A tyrosine lies near the middle of this site, on a helical surface where nonpolar side chains mingle with arginines and glutamates. The target is an ABC transporter Uup C-terminal domain-containing protein from Anaerolineae, possibly just one domain of it, and the binder is a nanobody.

Target sequence: MADKSSDSYDKVRLYRELVLKYEEIDAEIDALIMAVSGAPDKLSSTERDRYRELARRRDELQNEMRWLEQQLMGEDDPDKTE

Starting nanobody: QVQLQESGGGLVQAGGSLRLSCAASGYTSSILLMGWYRQAPGKEREFVAAIVGKSLTDYADSVKGRFTISRDNAKNTVYLQMNSLKPEDTAVYYCAAYSVGGNRYAYWGQGTQVTVSS

Computed backbone of the complex, before any changes:
């Protein structure tokens, strides 16, 4: 049964899952760019669409991760002043 | 950049215990979360346990009640106490650290083998 810390469990789990997804997407973007020798302007129309989709997903994940980082950092240190 | 080094793995009989250690070095002040993953032969890497700060923890259902993650006061070293070990716990155990604000969000150790004989 959920207790008062269940929201913190959910945030920790979500954060680590998002980080792994972010790394997977970042690796896919790197592979796409490396296939054209690191020159994104050489991507075909289809490859450019794929790149754009991957970049959008990566940005969405990063925004959510930054929000979660702020929440988790507040729970990490009960002594905020040091 | 963060470097992680695992230790404490080995061979143990079912029902036994092991304690893994993971020492972090480098820019450790940026680490938000530390944890453990494991990978058995032929399987995907799976989550085991994580800790944020001093006491905010999460565990995989398969290890809850048997494994305990903890972190020292300096937050440079994380431990995984593994009790009541089962053959199904056999895997390479990887330490992970998740950092904020950098180019790279995750750092991984080289892994330490845990083998639980029946």
């Amino acid at each position: 049964m959920a207790d008062k810390s269940s929201d913190s469990y959910d945030k920790v789990r979500l954060y680590r899952e998002l980080v792994l997804k972010y790394e997977e997407i970042d690796a896919e973007i790197d592979a796409l760019i490396m296939a054209v020798s690191g020159a994104p302007d050489k991507l075909s129309s289809t490859e450019r669409d794929r790149y754009r989709e991957l970049a959008r997903r990566r940005d969405e994940l990063q925004n959510e991760m930054r929000w979660l980082e702020q929440q988790l950092m507040g729970e990490d240190d009960p002594d905020k002043t040091e | 950049q963060v470097q992680l080094q695992e230790s404490g793995g080995g061979l143990v009989q079912a029902g036994g215990s092991l304690r893994l250690s993971c020492a972090a070095s480098g820019y450790t002040s940026s680490i938000l979360l530390m944890g453990w993953y494991r990978q058995a032969p032929g399987k995907e890497r799976e989550f085991v346990a994580a800790i944020v700060g001093k006491s905010l923890t999460d565990y995989a259902d398969s290890v809850k009640g048997r494994f305990t993650i903890s972190r020292d006061n300096a937050k440079n070293t994380v431990y995984l106490q593994m009790n009541s070990l089962k053959p199904e716990d056999t895997a390479v155990y990887y330490c992970a650290a998740y950092s904020v604000g950098g180019n790279r969000y995750a750092y991984w150790g080289q892994g330490t083998q845990v083998t639980v004989s029946s």

Numbering runs sequentially along each chain, without an antibody scheme. Every structure here is computed, and every change in binding is a model's prediction about the interface, never a measurement.

That tyrosine, the target's Tyr15, starts out against the binder's Leu32 in CDR1 and Tyr98 in CDR3. Next to it, the target's Arg16 meets the binder's framework Phe47 and pairs with Asp58 in CDR2. Each round makes replacements in the parent, the best design so far, and is judged against it.

## Round 1: L56T+Y98F

The binder's Leu56, in CDR2, contacts the target's Ser8 and Val12, while its Tyr98 lies against the target's Tyr15, Arg16 and Val19. L56T+Y98F: keep or toss, binding-wise?

Result: Keep; predicted binding improves, and this becomes the parent. Thr56 retains only Ser8. Phe98 holds the old contacts and adds the target's Leu20, and the binder's Ala106 settles against the target's Glu23. Shedding a hydroxyl may suit these largely nonpolar surroundings, but neither replacement can be credited alone.

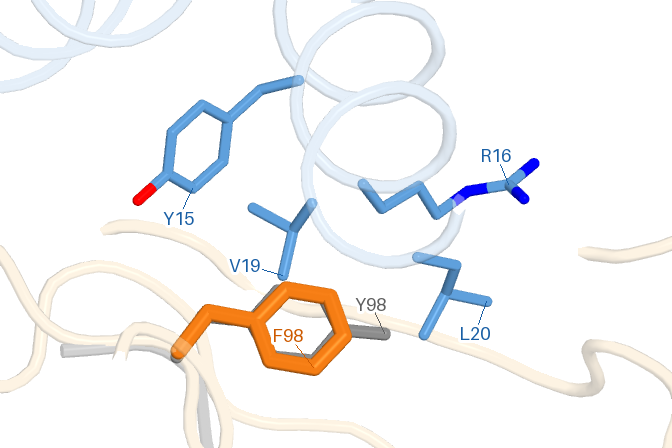
Y98F beside the target's Tyr15, Arg16, Val19 and Leu20, with the old side chain gray, the new one orange and target residues blue. Here and below, any dashes link polar atoms that lie close in one sampled model; the text follows the consensus of the predictions, so the two can differ.

## Round 2: Y105Q

In CDR3, the binder's Tyr105 rests on the target's Tyr22 and Met65 and hydrogen-bonds to its Gln62. Does Y105Q favour or disfavour binding?

Result: It strongly disfavours predicted binding. Gln105 only grazes the target's Val19 and Glu23. The binder's Arg104 now meets the target's Met65 and pairs with Glu69, but also approaches the like-charged Arg66. A polar amide probably covers this nonpolar patch poorly.

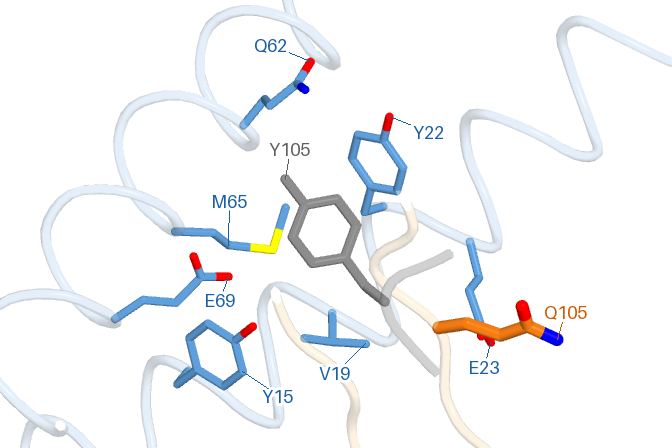
Y105Q with the target's Val19, Tyr22, Glu23 and Met65.

## Round 3: F98L

The binder's Phe98 touches the target's Tyr15, Arg16, Val19 and Leu20. Is binding diminished in the F98L variant?

Result: Yes, greatly, in the prediction. The model finds no reliable docking, so there are no new contacts to read. Leucine is also hydrophobic, which suggests that the ring's size and flat shape matter.

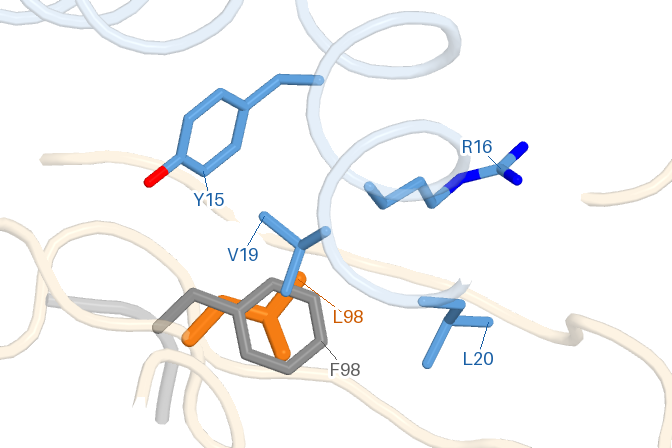
F98L with the target's Tyr15, Arg16, Val19 and Leu20.

## Round 4: F98W+Y105W

The binder's Phe98 covers the target's Tyr15 and its neighbours, and Tyr105 covers the target's Tyr22 and Met65. Briefly: F98W+Y105W and binding?

Result: The pair severely impairs predicted binding, leaving the complex unresolved. Tryptophan may be too bulky at either position or both; this round cannot tell us which.

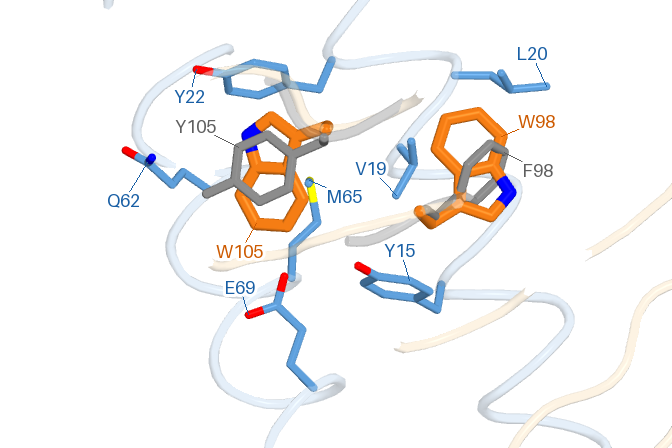
F98W+Y105W laid onto the parent's pose, near the target's Tyr15, Val19, Tyr22 and Met65.

## Round 5: Y105D

The parent still has Tyr105 against the target's Tyr22, Met65 and Gln62. What would you expect from Y105D?

Result: Expect far weaker binding, with no dependable placement of the nanobody. Aspartate likely takes away nonpolar cover while bringing a negative charge near the target's glutamates.

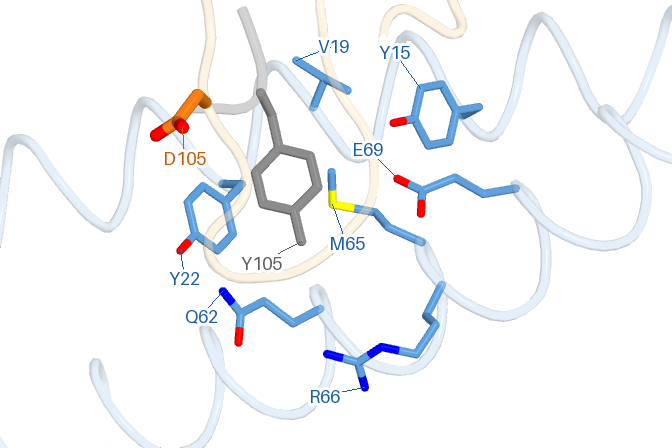
Y105D with the target's Tyr22, Gln62, Met65 and Glu69.

## Round 6: Y105F

The binder's Tyr105 offers a ring to the target's Tyr22 and Met65, and a hydrogen bond to its Gln62. Keep or toss Y105F, which removes just the hydroxyl?

Result: Toss; predicted binding worsens. Phe105 contacts the target's Tyr22, Gln62, Met65 and Arg66 without that hydrogen bond. Elsewhere, the binder's Trp108 gains a hydrogen bond to the target's Glu23, and Thr56 loses the target's Ser8. These mixed changes do not clearly explain the decline.

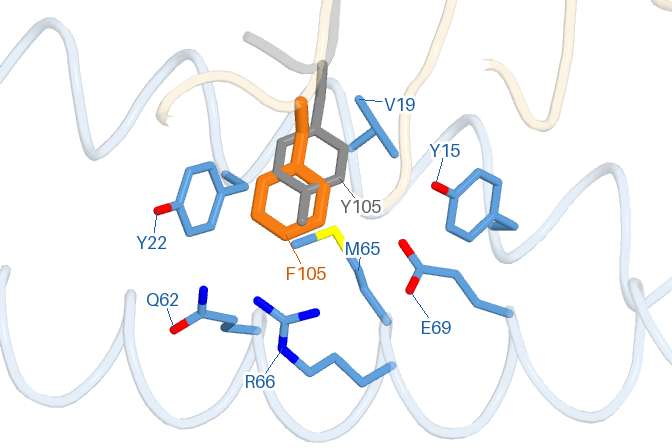
Y105F with the target's Tyr22, Gln62, Met65 and Arg66.

## Round 7: F98V

Return to the binder's Phe98, spread across the target's Tyr15, Arg16, Val19 and Leu20. Would you say F98V favours or disfavours binding?

Result: It heavily disfavours computed binding, and no trustworthy arrangement emerges. Valine is presumably too short to span the surface that the ring covers.

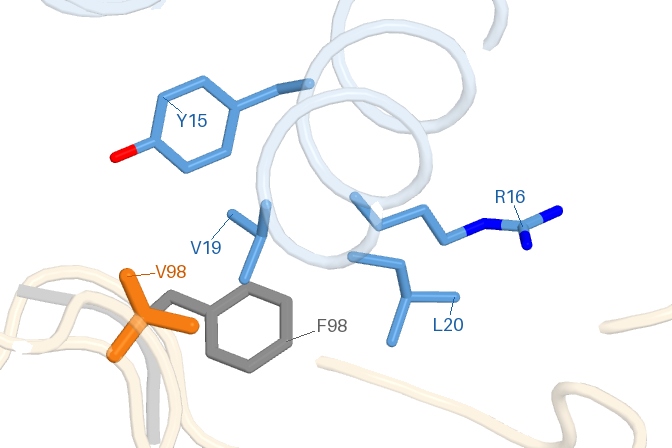
F98V with the target's Tyr15, Arg16, Val19 and Leu20.

## Round 8: V52T+Y105S

The binder's Val52, in CDR2, sits against the target's Val12, and Tyr105 against the target's Tyr22 and Met65. Does V52T+Y105S diminish binding?

Result: Yes, predicted binding falls sharply, and the docking is uncertain. Both replacements put a small polar side chain at a nonpolar contact, a plausible cost that we cannot divide between them.

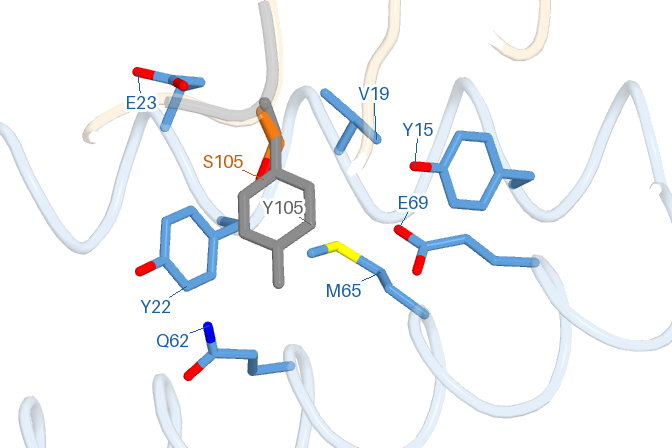
Y105S with the target's Tyr22, Gln62 and Met65.

## Round 9: L32V+A50M

The binder's Leu32 nestles among the target's Tyr15, Glu69, Leu72 and Met73, while Ala50 in CDR2 just brushes the target's Val12. In brief, what does L32V+A50M do to binding?

Result: It badly impairs modelled binding, and no convincing complex forms. Valine may leave a gap, methionine may crowd the interface, or both.

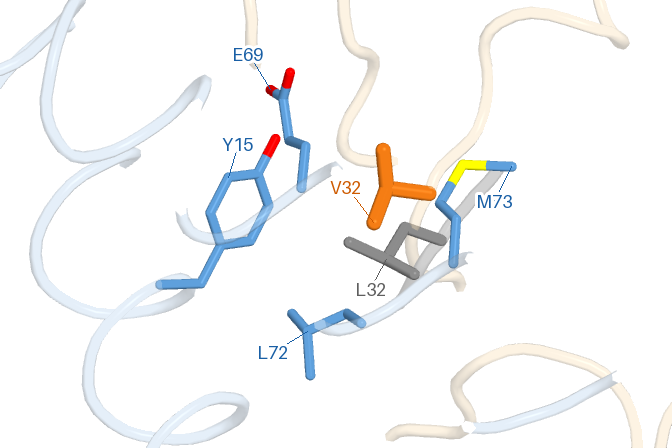
L32V with the target's Tyr15, Glu69, Leu72 and Met73.

## Round 10: Y105V

The binder's Tyr105 still lies on the target's Tyr22 and Met65, hydrogen-bonded to Gln62. What would you expect if Y105V were applied?

Result: Expect stronger binding, probably; this is the new parent. Val105 contacts the target's Val19 as well as Tyr22 and Met65. The binder's Trp108 gains a hydrogen bond to the target's Glu23, while Phe98 loses the target's Leu20.

So neither the ring nor the Gln62 bond is essential. The Trp108 bond also appears with Y105F, so it is unlikely to be the whole explanation. A compact hydrophobe seems to fit toward Val19 in a way that the rings and polar side chains do not.

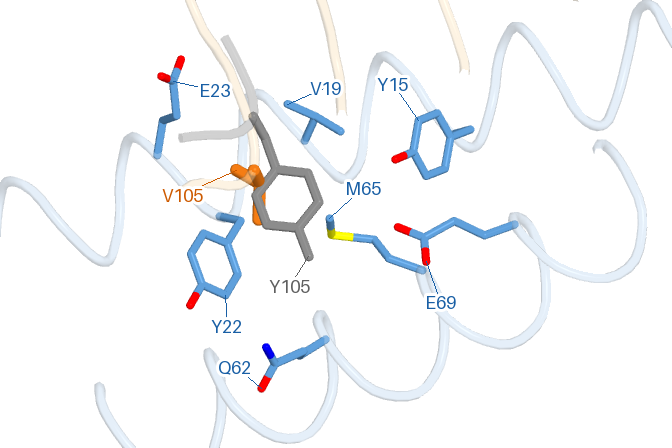
Y105V with the target's Val19, Tyr22, Glu23 and Met65.

## Round 11: S55V

The binder's Ser55, in CDR2, has no lasting contact with the target. S55V: keep or toss?

Result: Either; predicted binding is about the same, so the parent stays. Val55 makes a backbone hydrogen bond to the target's Asp76, which needs no particular side chain and apparently adds little.

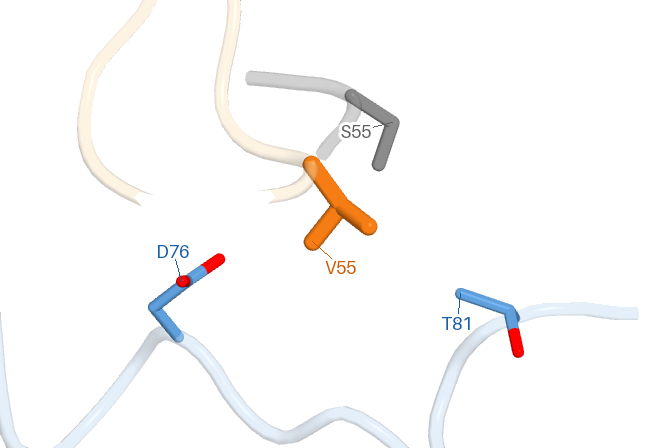
S55V with the target's Asp76 and Thr81.

## Round 12: D58N

The binder's Asp58 forms a salt bridge with the target's Arg16. Is D58N favourable or unfavourable for binding?

Result: It is predicted to be very unfavourable, and the model cannot settle on a binding mode. Asparagine keeps roughly the same shape but drops the charge, which points to the salt bridge as an anchor.

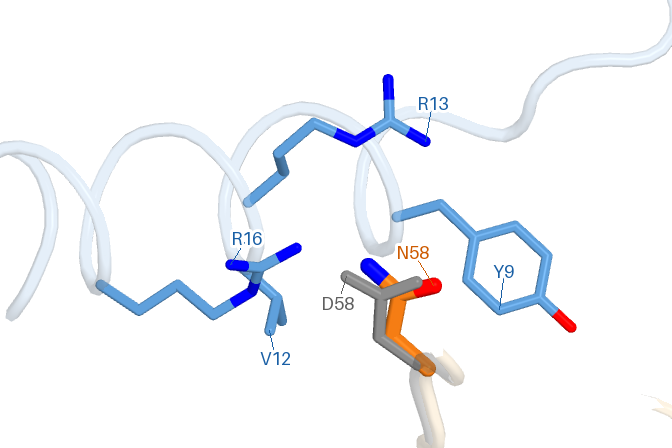
D58N laid onto the parent's pose, near the target's Tyr9, Arg13 and Arg16.

## Round 13: V52R

The binder's Val52 makes a nonpolar contact with the target's Val12. Is binding diminished by V52R?

Result: Yes, drastically in the model, which offers no credible docking. A long, charged side chain probably fits poorly against Val12, and the target's Arg13 and Arg16 may repel it.

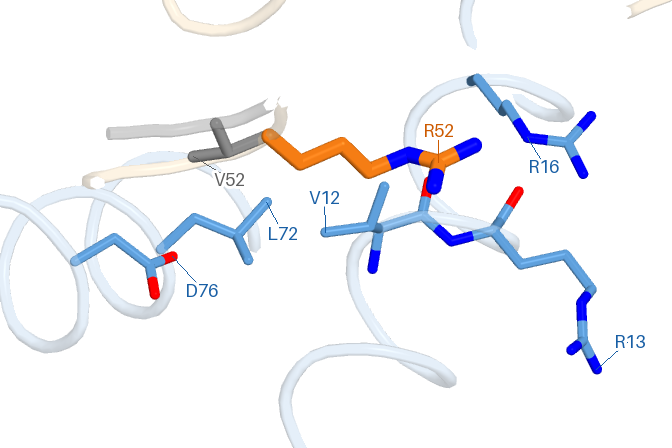
V52R laid onto the parent's pose, near the target's Val12, Arg13 and Arg16.

## Round 14: L32R+G53R

The binder's Leu32 touches the target's Tyr15, Glu69 and Leu72, and Gly53 in CDR2 skims the target's Asp76. Briefly: L32R+G53R and binding?

Result: Predicted binding is greatly impaired, with the nanobody's position left in doubt. Acidic neighbours evidently do not guarantee arginine a fit. Lost hydrophobic packing at position 32 or crowding at 53 could be responsible.

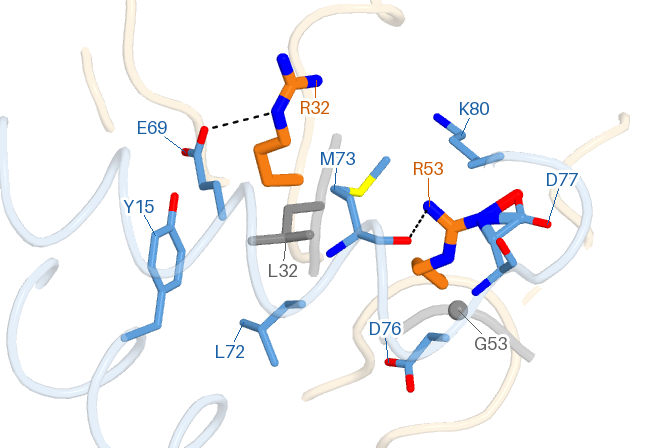
L32R+G53R with the target's Tyr15, Glu69, Leu72 and Asp76.

## Round 15: F98H

In this parent, the binder's Phe98 contacts the target's Tyr15, Arg16 and Val19. What would you expect of F98H?

Result: Expect much weaker binding, with no secure fit in the model. Histidine's ring is smaller and more polar, so aromatic character alone seems insufficient.

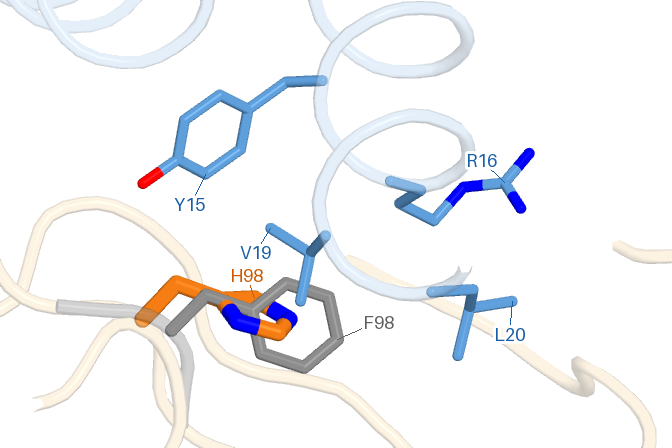
F98H with the target's Tyr15, Arg16, Val19 and Leu20.

## Round 16: L32R+F98I

The binder's Leu32 and Phe98 both touch the target's Tyr15, the first also reaching Glu69 and Leu72, the second Arg16 and Val19. Keep or toss L32R+F98I?

Result: Toss; predicted binding is far worse, and the docking is unreliable. Isoleucine may fall short as leucine and valine do at position 98, but the accompanying arginine prevents a separate verdict.

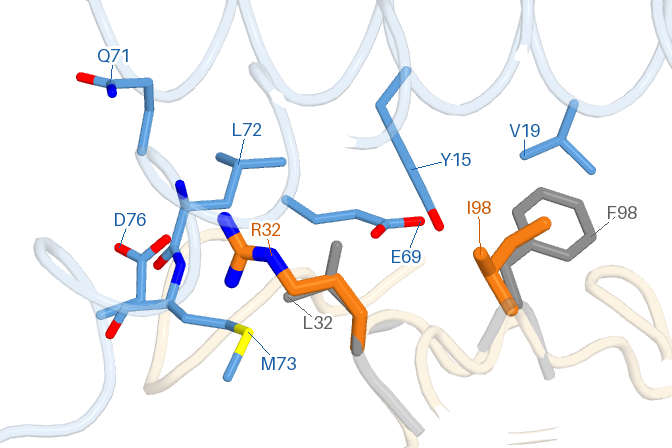
L32R+F98I laid onto the parent's pose, near the target's Tyr15, Val19, Glu69 and Leu72.

## Round 17: S99V

The binder's Ser99, in CDR3, makes only glancing contact with the target's Tyr15 and Glu69. Does S99V favour or disfavour binding?

Result: It favours predicted binding and is carried forward. Val99 touches the same residues just as lightly, so the contacts do not explain the gain. Perhaps its branched side chain steadies the loop beside Phe98.

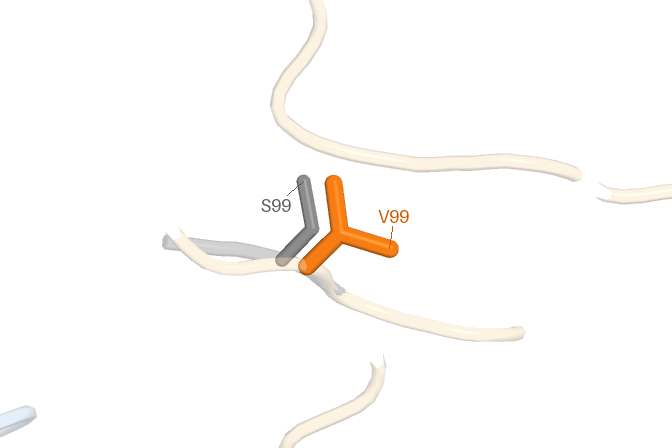
S99V, with no target residue close enough to be drawn.

## Round 18: S55V

With Val99 now in the parent, the binder's Ser55 still lacks a consistent target partner. Does S55V diminish binding in this setting?

Result: No, predicted binding is essentially unchanged, and the parent is retained. Val55 merely brushes the target's Asp76, as we might expect at the rim of an interface.

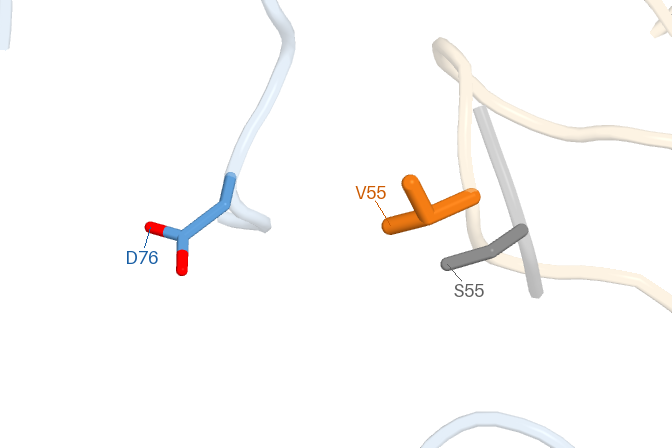
S55V with the target's Asp76.

## Round 19: T57A

The binder's Thr57, in CDR2, lightly touches the target's Tyr9. In a word or two: T57A and binding?

Result: No appreciable predicted effect, so the parent stands. Ala57 keeps the same faint contact, suggesting that threonine's extra atoms contribute little.

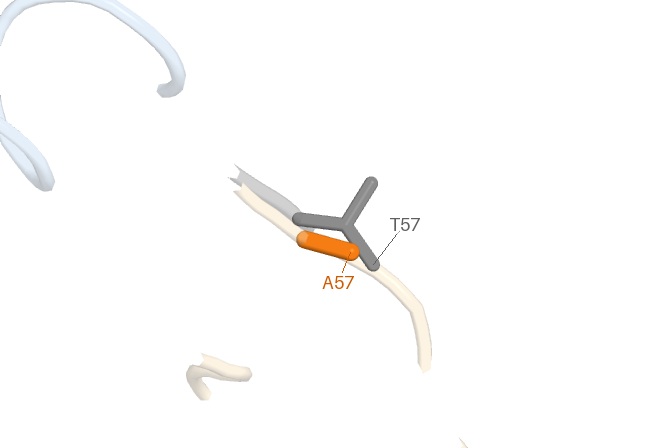
T57A, with no target residue close enough to be drawn.

## What does this target want?

The best design comes from round 17 and carries L56T+Y98F+S99V+Y105V. It is predicted to bind far better than the starting nanobody, although confidence in its interface is only moderate.

Final nanobody: QVQLQESGGGLVQAGGSLRLSCAASGYTSSILLMGWYRQAPGKEREFVAAIVGKSTTDYADSVKGRFTISRDNAKNTVYLQMNSLKPEDTAVYYCAAFVVGGNRVAYWGQGTQVTVSS

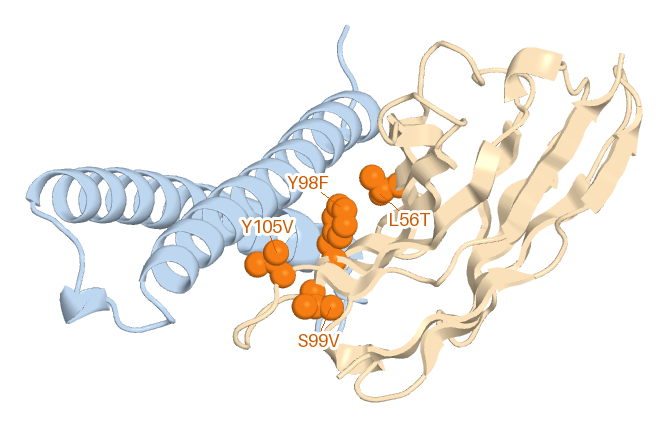
The whole final complex, with the target pale blue, the binder pale orange and the side chains that differ from the start as orange spheres.

The predictions favour phenylalanine at binder position 98, across the target's Tyr15, Arg16 and Val19. At 105 they favour compact, nonpolar valine against the target's Val19, Tyr22 and Met65, and at 58 a negative charge facing the target's Arg16. Valine at 99 helps for less obvious reasons.

They also support keeping the binder's Val52 against the target's Val12, and its Leu32 among the target's Tyr15, Leu72 and Met73, though Leu32 is only ever replaced alongside another residue. The framework contributes too, with Phe47 on the target's Arg16 and both Tyr37 and Trp108 on its Leu20. Positions 55 and 57 appear indifferent to the replacements tried.

What should we avoid? The predictions argue against smaller or more polar substitutes for Phe98, polar or acidic side chains at 105, neutralising Asp58, and bringing arginine into the nonpolar contacts. They favour closely fitted hydrophobic side chains along the helices, with a salt bridge to the target's Arg16.